# Tuning a minibinder against a bacterial nucleotidyltransferase domain

The target was a bacterial protein containing a polymerase beta nucleotidyltransferase domain, and the binder was a helical miniprotein of 69 residues.

Target sequence: MNHGLSAATVATLHAVFARFPEIEKALLYGSRAKGNYKPGSDIDLTLIGQDLTRERLGRIMSALDDALLPYTVDLSIYALLANSELREHIDRVGRIFYERLK

Starting binder: DPEVRRFQRRQLERLKRVYFRNGGNPAIVIRKFGANIALVLEQGEYELYSWLLPVLIEFRAFAAREARQ

The site centered on the end of a target helix carrying Asp65, Asp66 and Ala67, and on the loop that follows, from Leu68 to Thr72. Structures and binding outcomes alike were computed, and none was checked by experiment.

At each step, a script made one substitution in the best design so far, here called the reference.

## Step 1: W51M

Trp51, on the binder's third helix, rested against target Pro39. Predicted binding after W51M was better than that of the starting design, and the variant became the reference. Met51 only grazed target Pro39 and Gly40, but binder Glu47 gained contact with Pro39. A slimmer, flexible side chain may have let the helix settle against this loop.

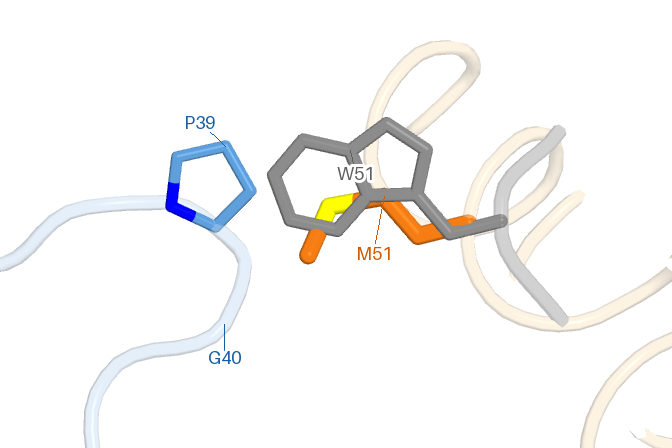
W51M beside target Pro39 and Gly40, with the old side chain in gray, the new one in orange and target residues in blue. Here and below, any dashes link polar atoms that lie close in one sampled model; the text goes by what most predictions agree on, which may be fewer bonds.

## Step 2: R14Q

On the binder's first helix, Arg14 lay against target Asp65 and Leu68 and hydrogen-bonded to the backbone of Leu69 and Tyr71. Bearing R14Q, the binder was predicted to bind with essentially unchanged strength, so the reference stood. Gln14 kept the packing without the hydrogen bonds. Binder Gln11 lost its bond to target Thr72, but it and binder Phe33 gained contact with target Pro70, perhaps offsetting the losses.

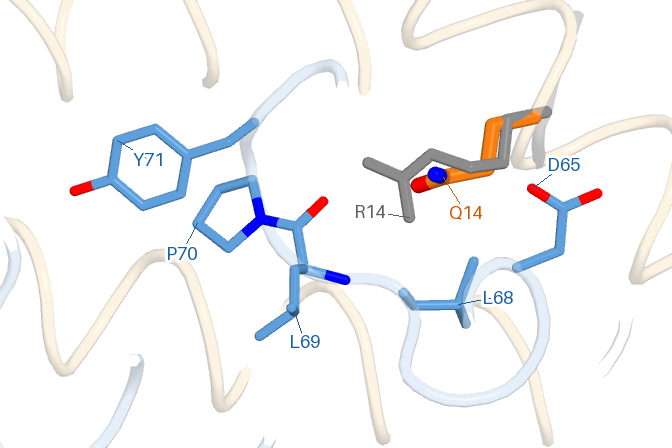
R14Q with target Asp65 and Leu68 through Tyr71.

## Step 3: R17E

Arg17, also on the binder's first helix, formed a salt bridge with target Asp65. With R17E in place, modelled binding was far weaker than for the reference, and the substitution was dropped. Glu17 put a negative charge close to Asp65, probably turning attraction into repulsion. Target Pro70 also lost contact with binder Val40 while gaining it with binder Phe33.

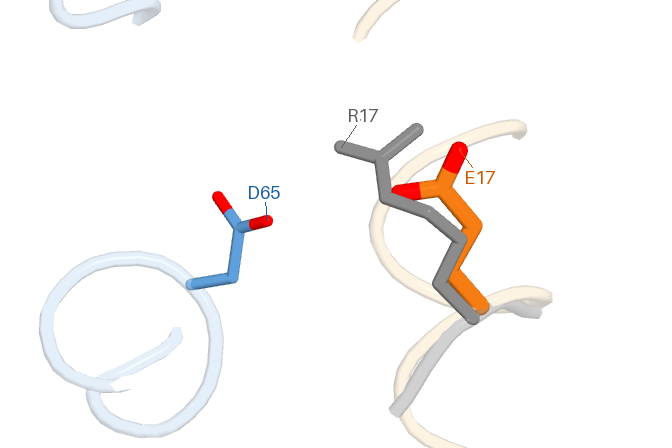
R17E with target Asp65.

## Step 4: R17N

The same arginine, paired with target Asp65, was next replaced by neutral asparagine. Taken alone, the R17N variant was expected to bind far less tightly than the reference, so Arg17 stayed. Asn17 found no stable partner, and the same exchange occurred at target Pro70. Since a neutral residue also did badly, losing the salt bridge appeared costly even without repulsion.

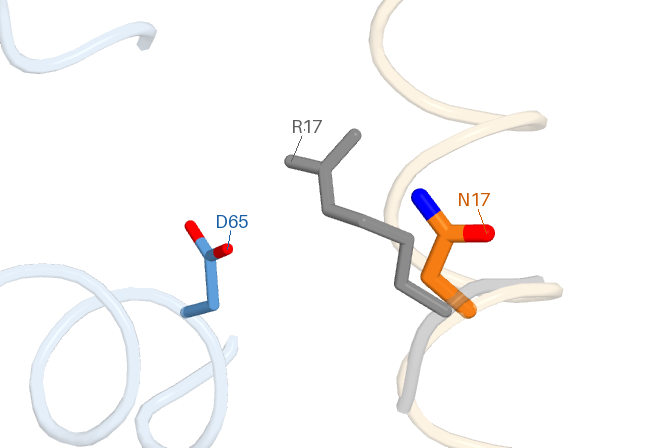
R17N with target Asp65.

## Step 5: L52N

Leu52, on the binder's third helix, sat against target Pro70. Computed binding after L52N was better than that of the reference, and the substitution was carried forward. Asn52 still touched the proline and added a hydrogen bond to its backbone, a plausible source of the gain. Elsewhere, binder Phe7 met target Tyr71 and Thr72, and binder Gln11 moved its hydrogen bond from Thr72 to the backbone of target Leu69.

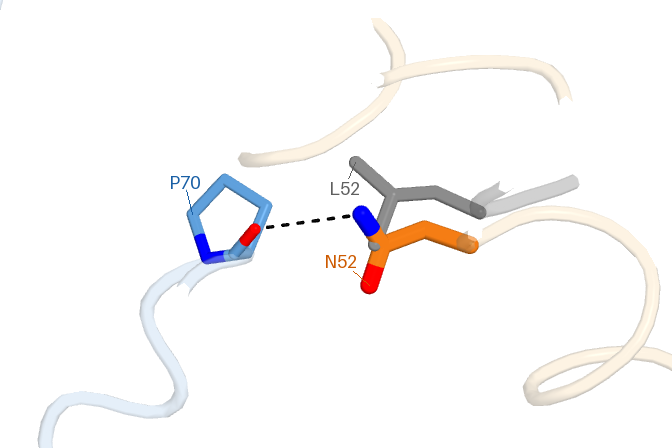
L52N with target Pro70.

## Step 6: R14M

Binder Arg14 now touched target Asp65, Leu68 and Leu69, with a hydrogen bond to the Leu69 backbone. Bearing R14M, the binder was predicted to bind more strongly, making it the new reference. Met14 kept only the packing against Asp65 and Leu68, while binder Leu15 and Leu48 eased away from target Leu68 and Pro39, respectively. Glutamine had touched the same residues without benefit in an earlier reference, so methionine's nonpolar character may have suited Leu68 better.

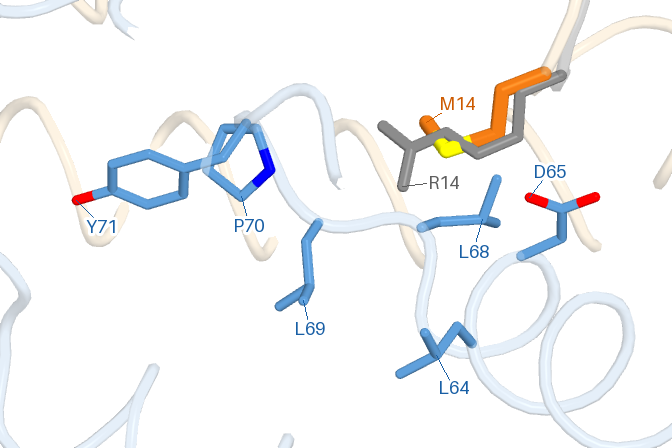
R14M with target Leu64, Asp65 and Leu68 through Tyr71.

## Step 7: N36Q

Asn36, on the binder's second helix, hydrogen-bonded to the backbone of target Ala67 and Leu68. With N36Q in place, predicted binding was about the same as for the reference, which was retained. The longer amide gave up those bonds and leaned on target Pro70. Binder Val29 lost contact with Leu68, as did binder Lys32 with Ala67. The new packing may have compensated.

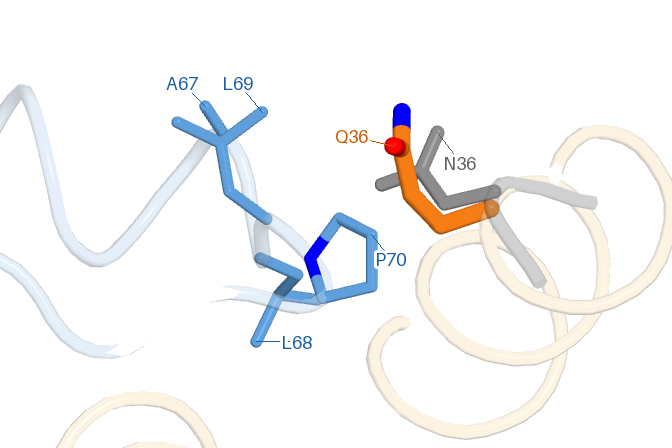
N36Q with target Ala67 through Pro70.

## Step 8: Q11V

Gln11, on the binder's first helix, hydrogen-bonded to the backbone of target Leu69 and touched Thr72. The predictions suggested that the Q11V variant might well bind as tightly as the reference, and it was not adopted. Val11 only brushed target Tyr71 and Thr72. Binder Phe33 and Ile37 replaced Val40 against target Pro70, possibly balancing the missing bond.

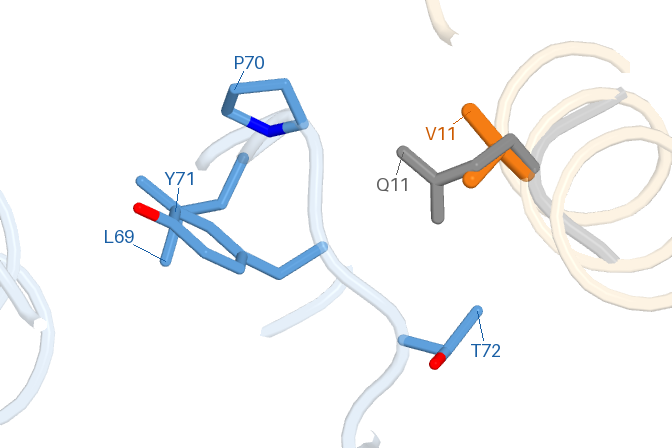
Q11V with target Leu69 through Thr72.

## Step 9: N36L

Binder Asn36, bonded to the backbone of target Ala67 and Leu68, was this time changed to leucine. Modelled binding after N36L was on par with that of the reference, so asparagine remained. Leu36 made nonpolar contact with target Leu68. As with glutamine, packing seemed able to stand in for the hydrogen bonds.

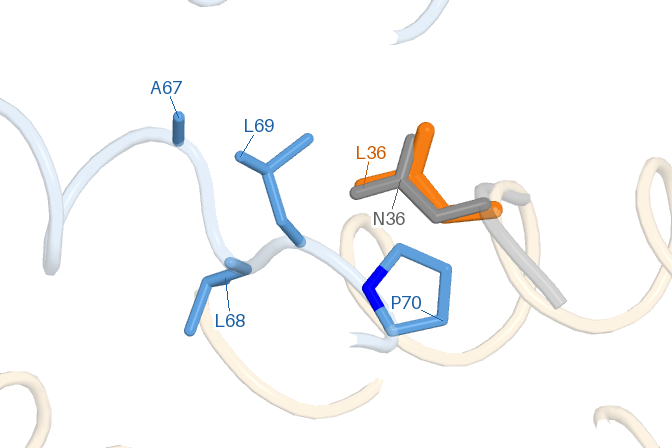
N36L with target Ala67 through Pro70.

## Step 10: E3Q

Glu3, near the start of the binder's first helix, formed a salt bridge with target Lys38. Bearing E3Q, the binder had much the same predicted affinity, and the reference stood. Gln3 barely reached the lysine. The pair probably contributed little, as is common for salt bridges at an interface's edge, where water competes for both charges.

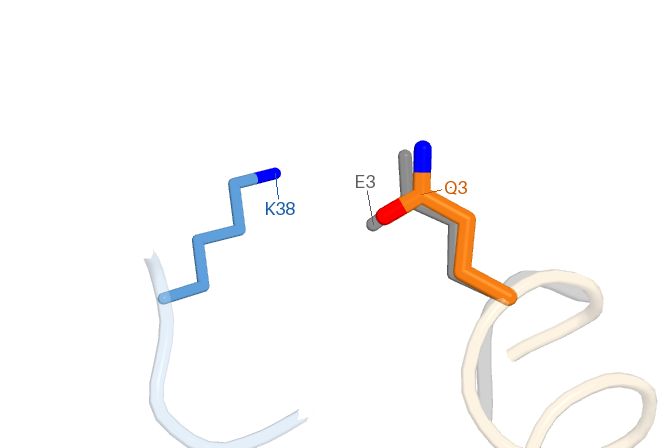
E3Q with target Lys38.

## Step 11: L15W

Leu15, on the binder's first helix, made only glancing contact with target Leu68. With L15W in place, computed binding was far weaker than for the reference, and leucine was kept. Trp15 pressed against Leu68, while binder Phe33 lost its contact there. A new salt bridge from binder Arg21 to target Asp65 and a hydrogen bond from binder Gln43 to target Ser6 did not rescue the variant. The bulky ring may have disrupted the packing around Leu68.

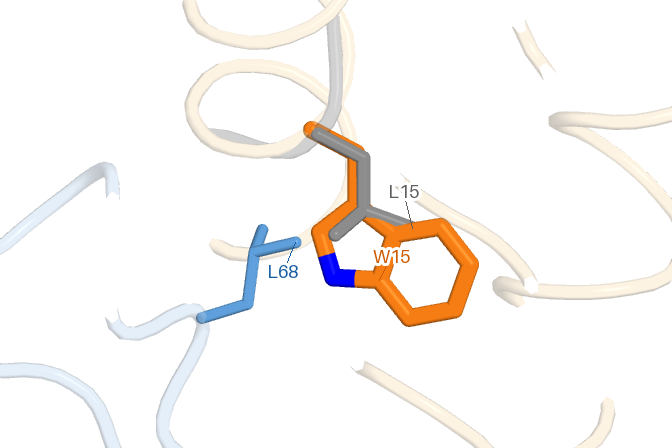
L15W with target Leu68.

## Step 12: I37E

Ile37, on the binder's second helix, lay just within reach of target Pro70. Taken alone, the I37E variant was expected to bind far less tightly than the reference and was discarded. It could not be placed reliably on the target, so no contacts explain the result. One possibility is that a charge in nonpolar surroundings disturbed the binder's own fold.

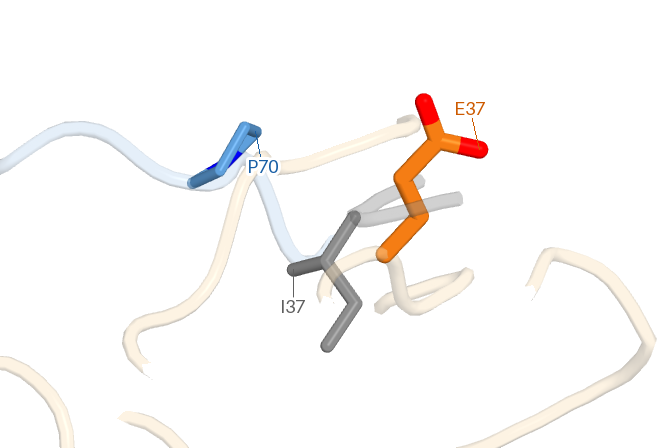
I37E near target Pro70, with the variant superimposed on the earlier design's pose.

## Step 13: R6H

Arg6, on the binder's first helix, formed a salt bridge with target Asp42. Predicted binding after R6H was on par with that of the reference, which stayed in place. His6 made no consistent contact with the target, suggesting that this bridge, like the one from binder Glu3, was dispensable.

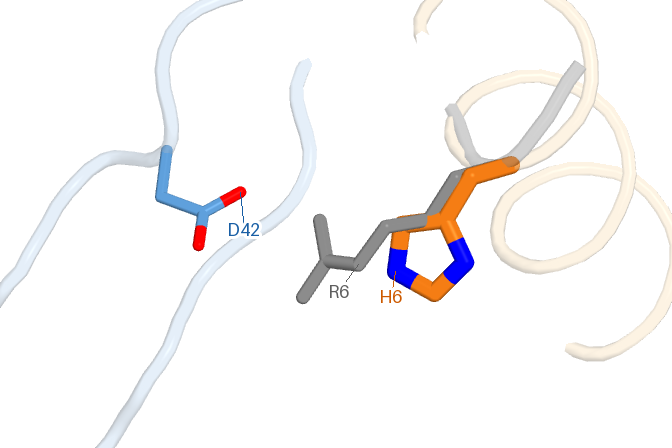
R6H with target Asp42.

## Step 14: L15R

Binder Leu15, which skimmed target Leu68, was next changed to arginine. Bearing L15R, the binder was predicted to bind far less strongly, and the substitution was rejected. No trustworthy bound arrangement emerged. Together with the tryptophan result, this hinted at a snug, nonpolar space that tolerated neither extra bulk nor a long, charged side chain.

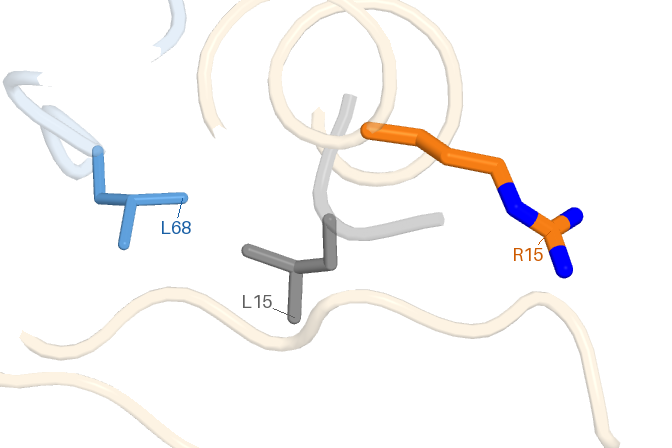
L15R near target Leu68, with the variant superimposed on the earlier design's pose.

## Step 15: Q43L

Gln43, on the binder's second helix, lightly touched target Ser6. With Q43L in place, modelled binding was about the same as for the reference, so glutamine stayed. Leu43 made similarly faint contact, and the position was probably too peripheral for its polarity to matter.

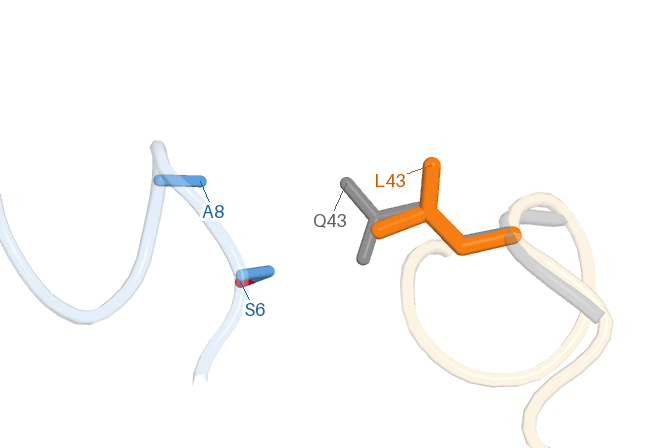
Q43L with target Ser6 and Ala8.

## Step 16: K32E

Lys32, on the binder's second helix, hydrogen-bonded to the backbone of target Asp66 and lay along Ala67 and Leu68. By prediction, the K32E variant might well bind as tightly as the reference, and it was not carried forward. Glu32 only grazed Leu68, and binder Val29 lost its contact with that residue. The contacts do not explain why reversing the charge cost so little.

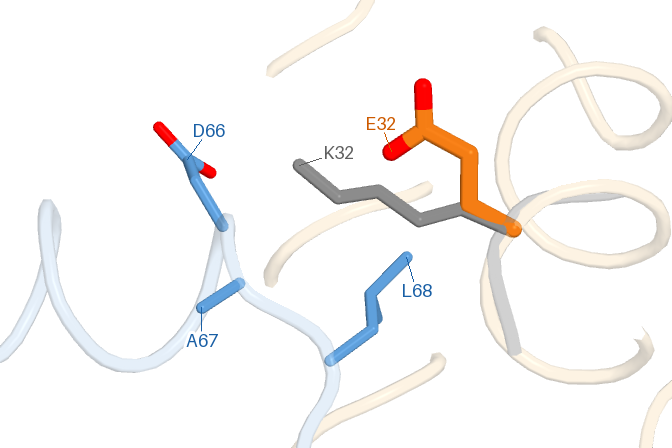
K32E with target Asp66, Ala67 and Leu68.

## The resulting design

The best design combined W51M, L52N and R14M. Its predicted binding was far better than that of the starting binder, and its interface was modelled with confidence.

Final binder: DPEVRRFQRRQLEMLKRVYFRNGGNPAIVIRKFGANIALVLEQGEYELYSMNLPVLIEFRAFAAREARQ

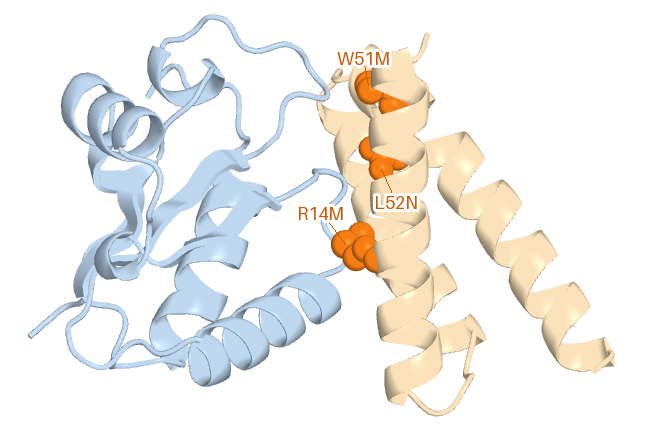
The whole final complex, with the target in pale blue, the binder in pale orange and the side chains changed by W51M, L52N and R14M as orange spheres.

## What this target wants from a binder

The predictions favored a positive charge facing the target's acidic helix end. Binder Arg17, paired with target Asp65, tolerated neither replacement tried. Binder Arg21 paired with target Asp66 and binder Arg10 with target Asp42, though neither was varied.

Around target Leu68, they favored well-fitted nonpolar side chains, supplied by binder Met14, Val18, Val29 and Phe33, of which only position 14 was tested. On the binder's third helix, they preferred a small amide at 52, able to bond to the backbone of target Pro70, and methionine over tryptophan at 51, beside target Pro39 and Gly40.

Binder positions 3, 6, 11, 32, 36 and 43 accepted single substitutions with little predicted effect, even when a polar bond disappeared. The changes to avoid were removing Arg17, putting a bulky or charged residue in place of Leu15, and making Ile37 acidic. Those last two binder residues scarcely touched the target, yet replacing them was very costly in the predictions, perhaps because they held the binding surface in shape.